A binder for this site on adenine phosphoribosyltransferase, from a marine sediment metagenome, faces two kinds of chemistry. Hydrophobic side chains on the target's strands offer a surface to bury, while the charged groups beside them need either water or a polar partner.

The target sequence: MLLKGEKVLLFDDLLATGGTAKAAVNLIEKAGGIVKGIAFVIELTGSLNGRKKLKDYKVISLLEIPVEE

The starting antibody Fv: VH: QVQLQQSGAELVKPGASVKISCKASGYTFTYPVSNWVKQRPGKGLEWIGQILHAKDLTNYNGKFKGKATLTADKSSSTAYMQFSSLTSEDSAVYFCARLALIGLELSDYWGQGTTLTVSS VL: DIQMTQTTSSLSASLGDRVSISCRASQDILDYLNWYQQKPDGTVKLLIHYADDLQSGVPSRFSGSGFGTDYSLTITNLEQEDIATYFCQQRYSLPYTFGAGTKLEIK

A model of the two together, with the target as the first chain:
């Protein structure tokens, strides 16, 4: 159960387009939570920039891997 | 307290092989990724490669492909870098580095460095 | 490979000063830029992640800025402990390349 004002750190395996993470953040915020940060094991760069979709949040990734179109 | 402890200094002859270790203590990393960096005096830093320990997934700087081999022991939280066919240009200080998530904070950790000297 | 250029190899400044260290990439790196500090004893730590994201435990007198190809690390109110060499690194594309470093000295 998420309490209003509760601080949340999201963790996921992969940041590609950012759509899944953005949807999760939106649900948490609609429930009254505060997303303090988002962490990923792998972030895809190059032709993808999922960080742009998450620009209002602190995003940290362990591994940055470029991908081509 | 989290520490990365690297194996001690190495003095080796040209053509030899050496294996440098980097062990984490003080915390159990959930998704350890080790990066390796070379530093020669006056030459700055060069990224050698990285390994995601759980998957043995590696990426190398092309300059070091065939020279360096990265491995990890998932049970001991230890990363290894092995060099082959050493030359004097391989003499340098070598660092391992990891990012760790502790509580709600992400922190970096670097080992103390391992000095490798290749001399005739 | 993406080249990272730190045109200033060394800086001299006084305690309490404000300094800025520049780093230029050979192509757009979309803010995938880290700043590292290497102390005279050889120890290295990450100061700033993703151009301007200050790492936990790093004093707020450190800040990062820039976009595209041009980035800067700014240190205000210089203290003796800030004597170090500062490196930028891009993580946009493999291999992750470093700038040559800028050595900061206190006069």
């Amino acid at each position: 159960m998420l309490l209003k004002g509760e601080k949340v750190l999201l963790f996921d395996d992969l940041l590609a387009t950012g759509g899944t993470a953005k949807a999760a953040v939106n649900l948490i915020e609609k429930a009254g939570g505060i997303v303090k940060g988002i962490a990923f094991v792998i972030e895809l760069t190059g032709s993808l920039n999922g960080r742009k979709k998450l620009k209002d949040y602190k995003v940290i990734s362990l591994l940055e891997i470029p991908v081509e179109e | 307290q989290v520490q990365l402890q690297q194996s001690g200094a190495e003095l080796v002859k040209p053509g030899a092989s050496v294996k440098i270790s980097c062990k984490a203590s003080g915390y159990t990393f959930t998704y350890p990724v080790s990066n390796w960096v070379k530093q020669r005096p006056g030459k700055g830093l060069e990224w050698i490669g990285q390994i995601l320990h759980a998957k043995d997934l590696t990426n190398y700087n092309g300059k070091f492909k065939g020279k360096a081999t990265l491995t990890a022991d998932k049970s001991s939280s230890t990363a290894y870098m092995q060099f082959s066919s050493l030359t004097s240009e391989d003499s340098a200080v070598y660092f391992c580095a990891r990012l760790a998530l502790i509580g709600l904070e992400l922190s970096d950790y670097w080992g103390q460095g391992t000095t490798l000297t290749v001399s005739s | 490979d993406i080249q990272m250029t730190q045109t200033t190899s060394s800086l001299s400044a006084s305690l309490g000063d404000r300094v800025s260290i520049s780093c230029r990439a050979s192509q757009d790196i979309l803010d995938y830029l880290n700043w590292y500090q290497q102390k005279p004893d050889g120890t290295v730590k990450l100061l700033i992640h993703y151009a301007d994201d200050l790492q936990s435990g790093v004093p707020s007198r450190f800040s990062g800025s820039g976009f595209g190809t041009d980035y800067s690390l700014t240190i205000t109110n210089l203290e003796q402990e800030d004597i170090a060499t500062y490196f930028c690194q891009q993580r946009y594309s493999l291999p992750y390349t470093f700038g040559a470093g800028t050595k900061l000295e206190i006069k």

Everything said here about binding is inferred from computed structures, and neither structures nor outcomes are measured. Binder residues carry H: or L: for the heavy or light chain, and target residues have no prefix. Numbering runs sequentially along each chain.

At the start, the heavy chain covers L9, F11, V41, I60, L62 and L63, while the light chain meets a more polar region around E43, R51 and E64. Each design is made from the best one so far, called the baseline, and compared with it.

## Design 1

L:L94 rests against P66 and L:L30 grazes N49, while H:P32 and L:I29 make no lasting contact. How do H:P32A, L:I29V, L:L30D and L:L94Y affect recognition of the target?

Predicted recognition improves, and this becomes the baseline. L:D30 forms a salt bridge with K52, L:Y94 keeps the contact with P66, and H:A32 just reaches L62. The charge pair and an aromatic ring against proline may both help, though their effects cannot be separated.

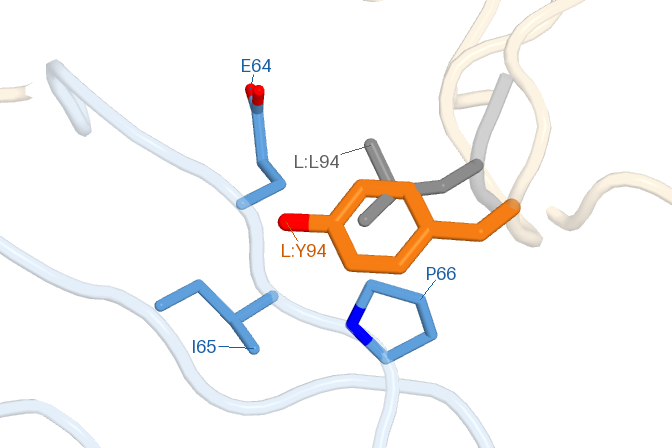
L:L94Y beside E64, I65 and P66, with the old side chain gray, the new one orange and target residues blue. Throughout, dashed lines are the polar contacts of just the one model drawn; the text follows the consensus of the predictions, so the two can differ.

## Design 2

H:A100 brushes L62, L:S93 brushes P66, and L:L33 has no steady target partner. What consequence do H:A100V, L:L33F and L:S93R have for binding?

Modelled binding becomes stronger, and all three mutations are carried forward. H:V100 still only brushes L62, and L:R93 lightly meets G46, P66 and V67. These faint contacts do not explain the gain.

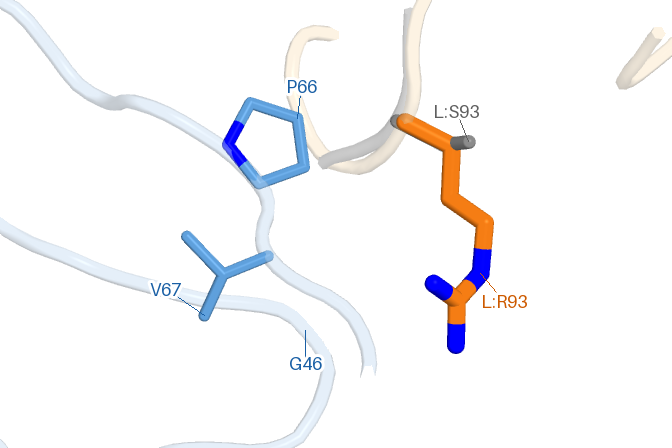
L:S93R beside G46, P66 and V67.

## Design 3

H:L101 lies against A39 and L62, and L:Y94 against P66. L:R91 pairs with the charge of E64, while L:Y96 hydrogen-bonds to its backbone. Does combining H:L101K, L:R91Q, L:Y94N and L:Y96W enhance binding?

No, it greatly reduces predicted binding, and no reliable bound structure emerges. Putting lysine on a hydrophobic patch while removing a salt bridge and the ring beside P66 is plausibly costly.

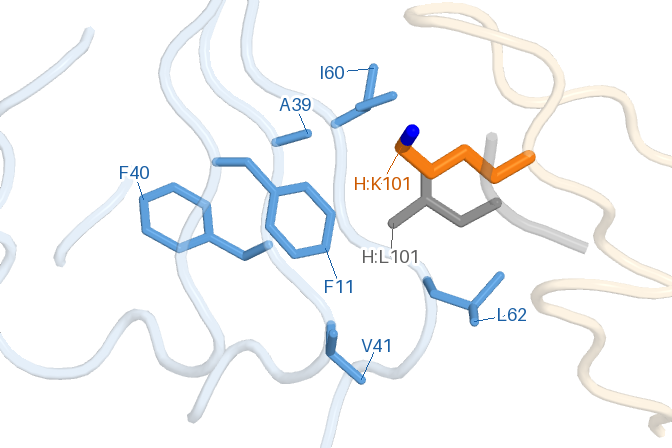
H:L101K with F11, A39, V41, I60 and L62.

## Design 4

H:V33 contacts L62, H:G103 grazes A39, H:L106 spans I60 to L62, and L:Y50 leans on R51. Do H:V33L, H:G103L, H:L106N and L:Y50E make a stronger binder than the baseline, or a weaker one?

A far weaker one is predicted, and its placement is uncertain. Asparagine may cover the hydrophobic strand poorly, and replacing glycine may strain the loop.

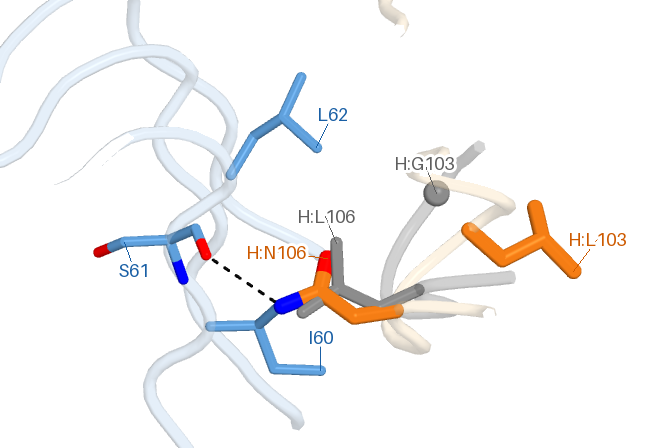
H:L106N and H:G103L with I60, S61 and L62.

## Design 5

H:N59 skims I65, H:L104 covers L9 and G37 to A39, L:Y50 meets R51, and L:Y96 bonds to the E64 backbone. What happens to recognition with H:N59W, H:L104F, L:Y50F and L:Y96R?

Computed recognition looks essentially the same, so the baseline stays. H:W59 lies against L63 and I65, and H:F104 covers L9 to F11 and A39. Both light-chain replacements keep their predecessors' contacts. The added packing may be offset as H:Q50 loses L63 and H:L52 loses V41.

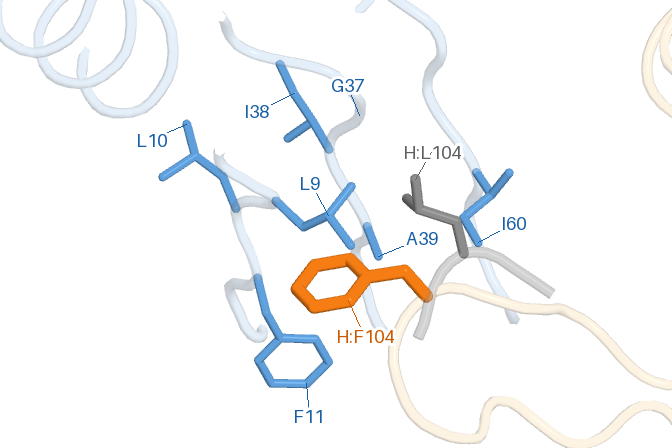
H:L104F with L9 to F11, G37 to A39, and I60.

## Design 6

H:L52 sits against V41, I42 and L63, and L:Y50 against R51. L:R91 pairs with E64, and L:Y92 hydrogen-bonds to the G46 backbone. What do H:L52M, L:Y50F, L:R91E and L:Y92P do to binding?

Predicted binding becomes much weaker, with no trustworthy arrangement of the complex. Likely liabilities are a glutamate facing E64 and a proline that restricts the loop and removes its tyrosine contacts.

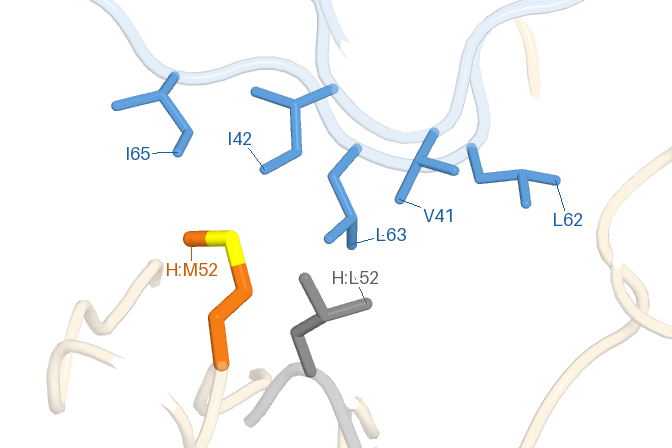
H:L52M with V41, I42, L62, L63 and I65.

## Design 7

H:L101 covers A39 and L62, L:D30 pairs with K52, and L:Y92 bonds to G46. Does the design with H:L101A, L:D30A and L:Y92L bind more tightly?

No, modelled binding falls sharply. H:A101 only grazes I60 and L62, the K52 salt bridge disappears, and L:L92 touches G46 without the hydrogen bond. Losses on both the hydrophobic and polar sides probably add up.

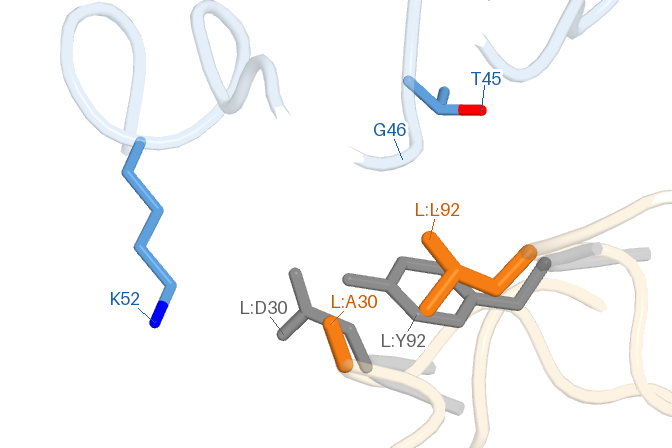
L:Y92L and L:D30A with T45, G46 and K52.

## Design 8

H:L52 contacts V41, I42 and L63. H:G103 lightly meets A39, as L:R93 does G46, P66 and V67. Is the binder stronger or weaker with H:L52M, H:G103E and L:R93L?

It is weaker in the prediction. H:M52 keeps the same partners, H:E103 finds none, and L:L93 remains peripheral. The contacts offer no clear cause, although a shift toward negative charge might be unfavorable near the target's glutamates.

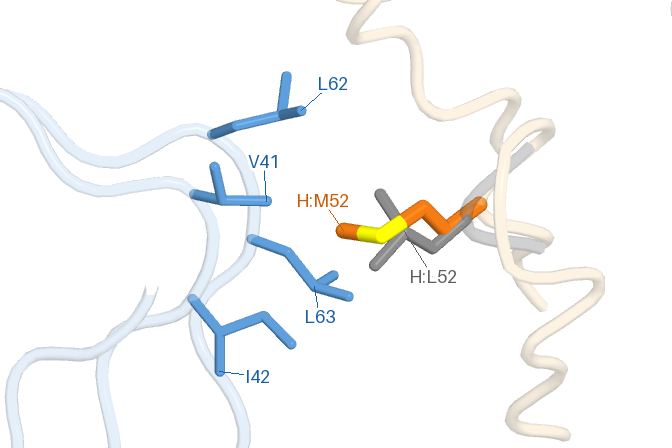
H:L52M with V41, I42, L62 and L63.

## Design 9

H:A32 skims L62, L:D30 and L:R91 form salt bridges with K52 and E64 respectively, and L:Y94 rests on P66. How does recognition respond to H:A32P, L:D30E, L:R91Y and L:Y94L?

Predicted recognition suffers badly. L:E30 retains its salt bridge and L:L94 still meets P66, but L:Y91 hardly reaches E64, and H:L101 loses A39 and L62. Giving up the E64 charge pair without close packing in return may contribute, as may losing the ring at L:94.

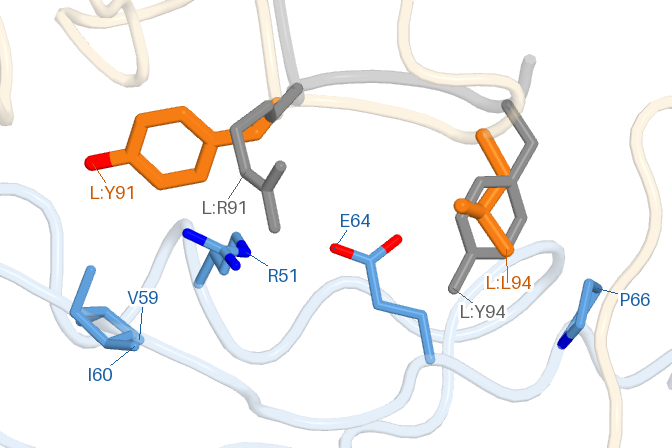
L:Y94L and L:R91Y with R51, E64 and P66, the old binder overlaid on the new pose.

## Design 10

L:Q55 has no steady contact, while L:R91 engages the charge of E64 and L:Y96 its backbone. What follows for binding from L:Q55L, L:R91Y and L:Y96H?

Computed binding becomes stronger, making this the baseline. L:Y91 now packs against E64, L:Y94 takes over the backbone hydrogen bond, and L:Y32 gains one to R51. Neither L:L55 nor L:H96 steadily touches the target. Design 9 also contains L:R91Y, so its value may depend on its neighbors, here a tyrosine at L:94 and a smaller ring at L:96.

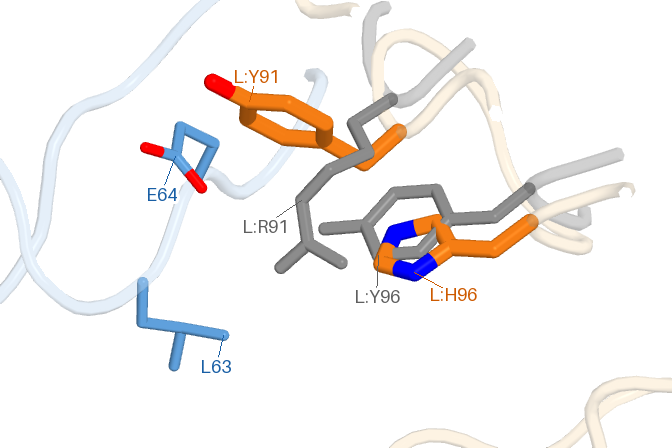
L:R91Y and L:Y96H with L63 and E64.

## Design 11

H:Y31 covers F11 and V41, H:L57 grazes L63 and I65, L:Y50 meets R51, and L:Y94 engages E64 and P66. Do H:Y31F, H:L57V, L:Y50A and L:Y94G enhance binding?

No, they greatly reduce expected binding, and the binder cannot be placed with confidence. Stripping two aromatic side chains from the light chain seems a likelier cause than the conservative heavy-chain mutations.

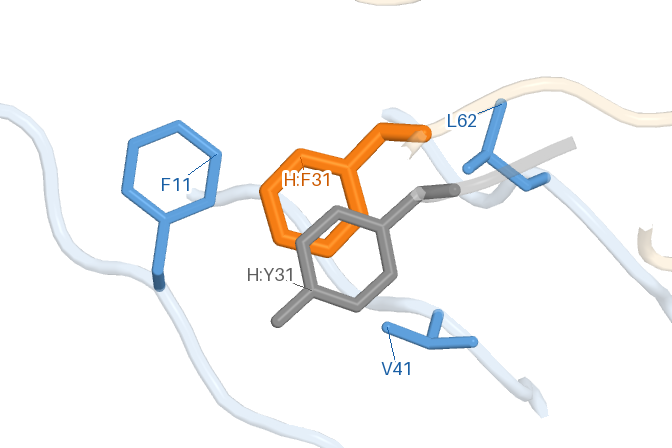
H:Y31F with F11, V41 and L62.

## Design 12

H:L57 skims L63 and I65, L:D30 now only brushes K52, and L:H96 has no lasting contact. Which describes the design with H:L57I, L:D30E and L:H96Y, a stronger binder or a weaker one?

A weaker one, as modelled. H:I57 grazes I42, L:E30 forms a salt bridge with K52, and L:Y96 bonds to the E64 backbone while L:Y94 stops doing so. The two tyrosines may compete, and an added salt bridge does not guarantee a gain.

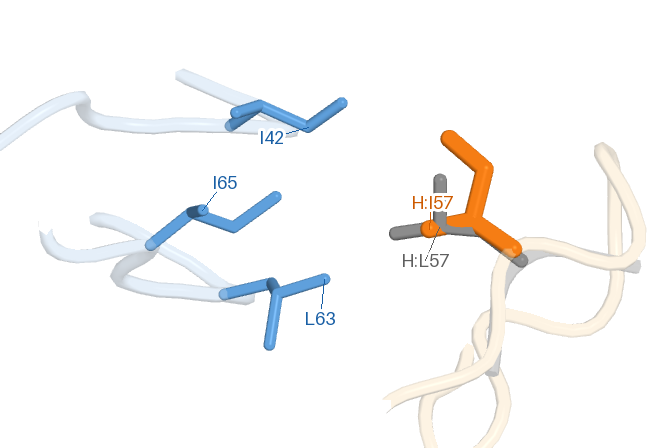
H:L57I with I42, L63 and I65.

## Design 13

H:L52 lies against V41, I42 and L63. H:L57 skims L63 and I65, and L:Y92 now lightly meets T45, G46 and P66. What effect do H:L52M, H:L57D and L:Y92H have on recognition?

Predicted recognition suffers. H:M52 preserves its contacts, but H:D57 loses touch with the target and L:H92 no longer reaches G46. Aspartate is probably a poor match for this hydrophobic edge.

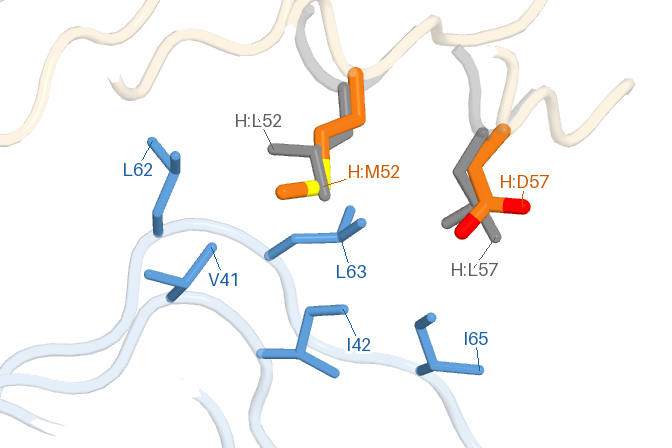
H:L52M and H:L57D with V41, I42, L63 and I65.

## Design 14

H:L99 contacts L62, and H:L104 covers L9 and G37 to A39. L:Y92 grazes T45, G46 and P66, while L:Y94 holds E64 and P66. How does binding change with H:L99M, H:L104M, L:Y92H and L:Y94T?

Modelled binding becomes far weaker. H:M104 and L:H92 keep the same partners, but H:M99 only brushes L62, and L:T94 loses the E64 hydrogen bond and scarcely reaches P66. Threonine is probably too short to do the tyrosine's work.

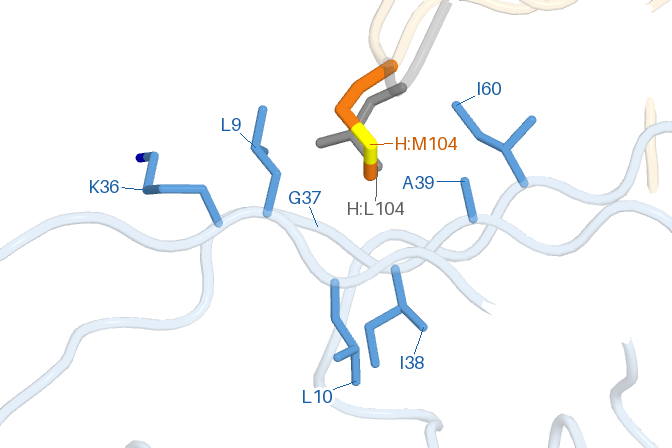
H:L104M with L9, G37, I38 and A39.

## Design 15

H:L52 meets V41, I42 and L63, while H:G103 brushes A39 and L:D30 brushes K52. Is binding enhanced by H:L52F, H:G103E and L:D30Y?

No, predicted binding is about unchanged, and the baseline stays. H:F52 covers the same residues as leucine, while H:E103 and L:Y30 make no steady contact. This suggests that H:52 has room for a ring and that L:D30 is dispensable in this setting.

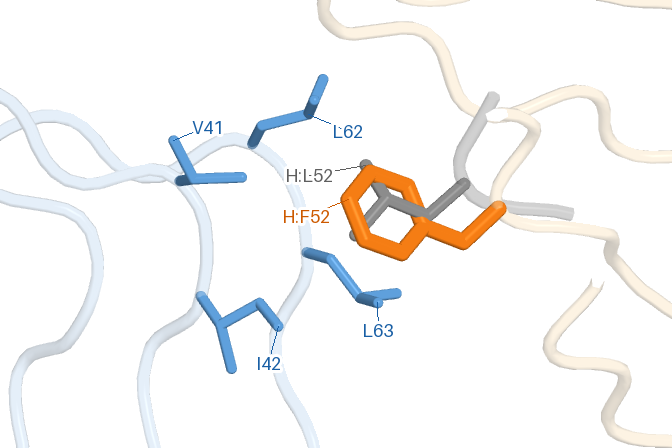
H:L52F with V41, I42, L62 and L63.

## Design 16

H:Y31 rests on F11 and V41, H:A32 skims L62, and L:Y91 lies against E64. Do H:Y31G, H:A32S and L:Y91R give a stronger or a weaker binder?

The prediction is a weaker one. L:R91 restores the E64 salt bridge, but H:G31 and H:S32 only graze L62, and H:L101 and H:L104 both lose A39. The charge pair apparently does not make up for the lost packing.

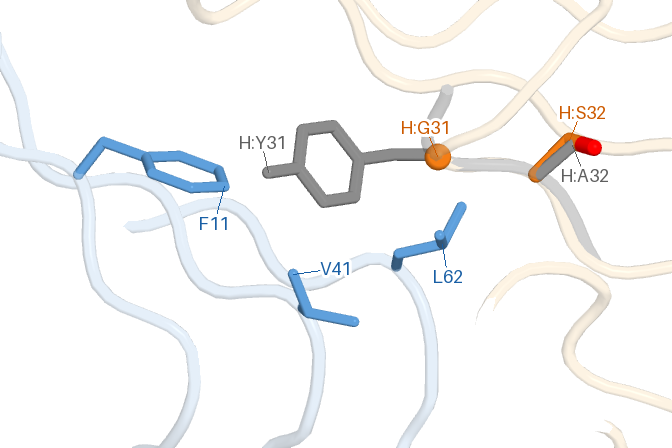
H:Y31G and H:A32S with F11, V41 and L62.

## Design 17

H:Y31 covers F11 and V41, H:L99 meets L62, and L:Y94 engages E64 and P66. How well is the target recognized after H:Y31I, H:L99Y and L:Y94N?

Computed recognition suffers greatly. H:I31 keeps V41 but loses F11, H:Y99 only skims L62, and L:N94 keeps P66 without bonding to E64. H:L106 also leaves I60 and L62, perhaps because the bulkier H:Y99 disturbs its loop.

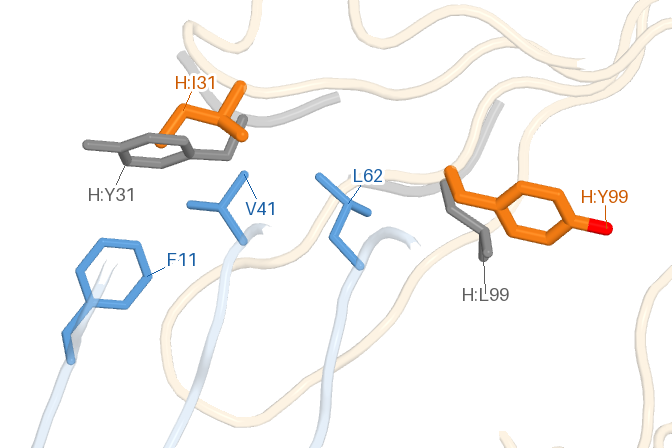
H:Y31I and H:L99Y with F11, V41 and L62.

## Design 18

H:Y31 lies on F11 and V41, H:L99 on L62, and H:L104 on L9 and G37 to A39. What consequence do H:Y31T, H:L99P and H:L104I have for binding?

Predicted binding becomes much weaker, with no dependable bound structure. Threonine offers less surface than tyrosine, and proline may reshape the heavy chain's third binding loop, CDR-H3, but neither can be singled out.

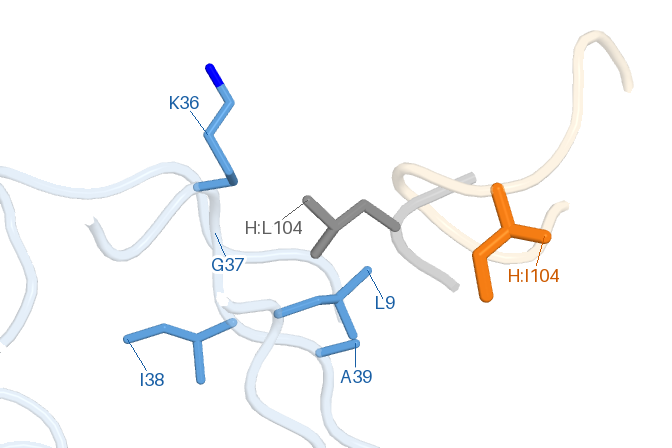
H:L104I with L9 and K36 to A39, the variant overlaid on the earlier design's pose.

## What this target wants

Design 10 is the best overall, with a confidently modelled interface and far better predicted binding than the start. It carries H:P32A, H:A100V, L:I29V, L:L30D, L:L33F, L:Q55L, L:R91Y, L:S93R, L:L94Y and L:Y96H.

Its sequence: VH: QVQLQQSGAELVKPGASVKISCKASGYTFTYAVSNWVKQRPGKGLEWIGQILHAKDLTNYNGKFKGKATLTADKSSSTAYMQFSSLTSEDSAVYFCARLVLIGLELSDYWGQGTTLTVSS VL: DIQMTQTTSSLSASLGDRVSISCRASQDVDDYFNWYQQKPDGTVKLLIHYADDLLSGVPSRFSGSGFGTDYSLTITNLEQEDIATYFCQQYYRYPHTFGAGTKLEIK

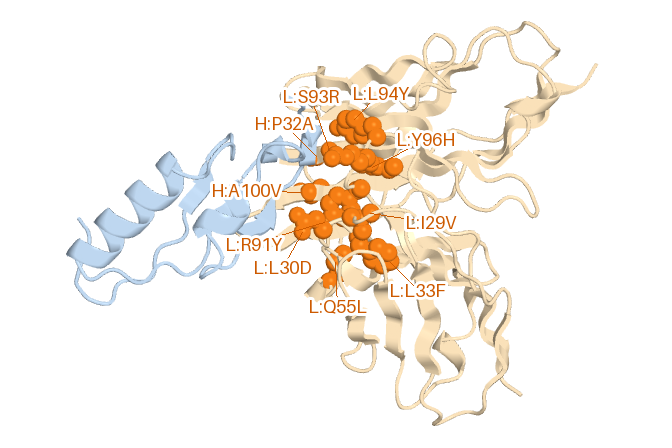
The final complex, with the target pale blue, the binder pale orange and side chains that differ from the start as orange spheres.

Because the mutations come in groups, preferences at single positions are inferences. On the heavy chain, the predictions favor hydrophobic cover for the strands. That means tyrosine at H:31 over F11 and V41, leucine or phenylalanine at H:52 against V41, I42 and L63, and leucines at H:99, H:101, H:104 and H:106 across L9, A39, I60 and L62. Phenylalanine also appears tolerable at H:104.

On the light chain, they favor tyrosines, which can both pack and hydrogen-bond. L:Y32 bonds to E43 and R51, L:Y50 rests on R51, L:Y91 lies against E64, and L:Y94 links the E64 backbone with P66, an arrangement seen with histidine at L:96. At the edge, L:R93 pairs with E68 in the final model.

The predictions disfavor shrinking the central hydrophobic side chains or making them polar, putting proline at H:99 or L:92, and facing E64 with another acid. Every design that replaces H:Y31, H:L99, H:L101, L:Y92 or L:Y94 has weaker predicted binding, so these are the first residues to preserve.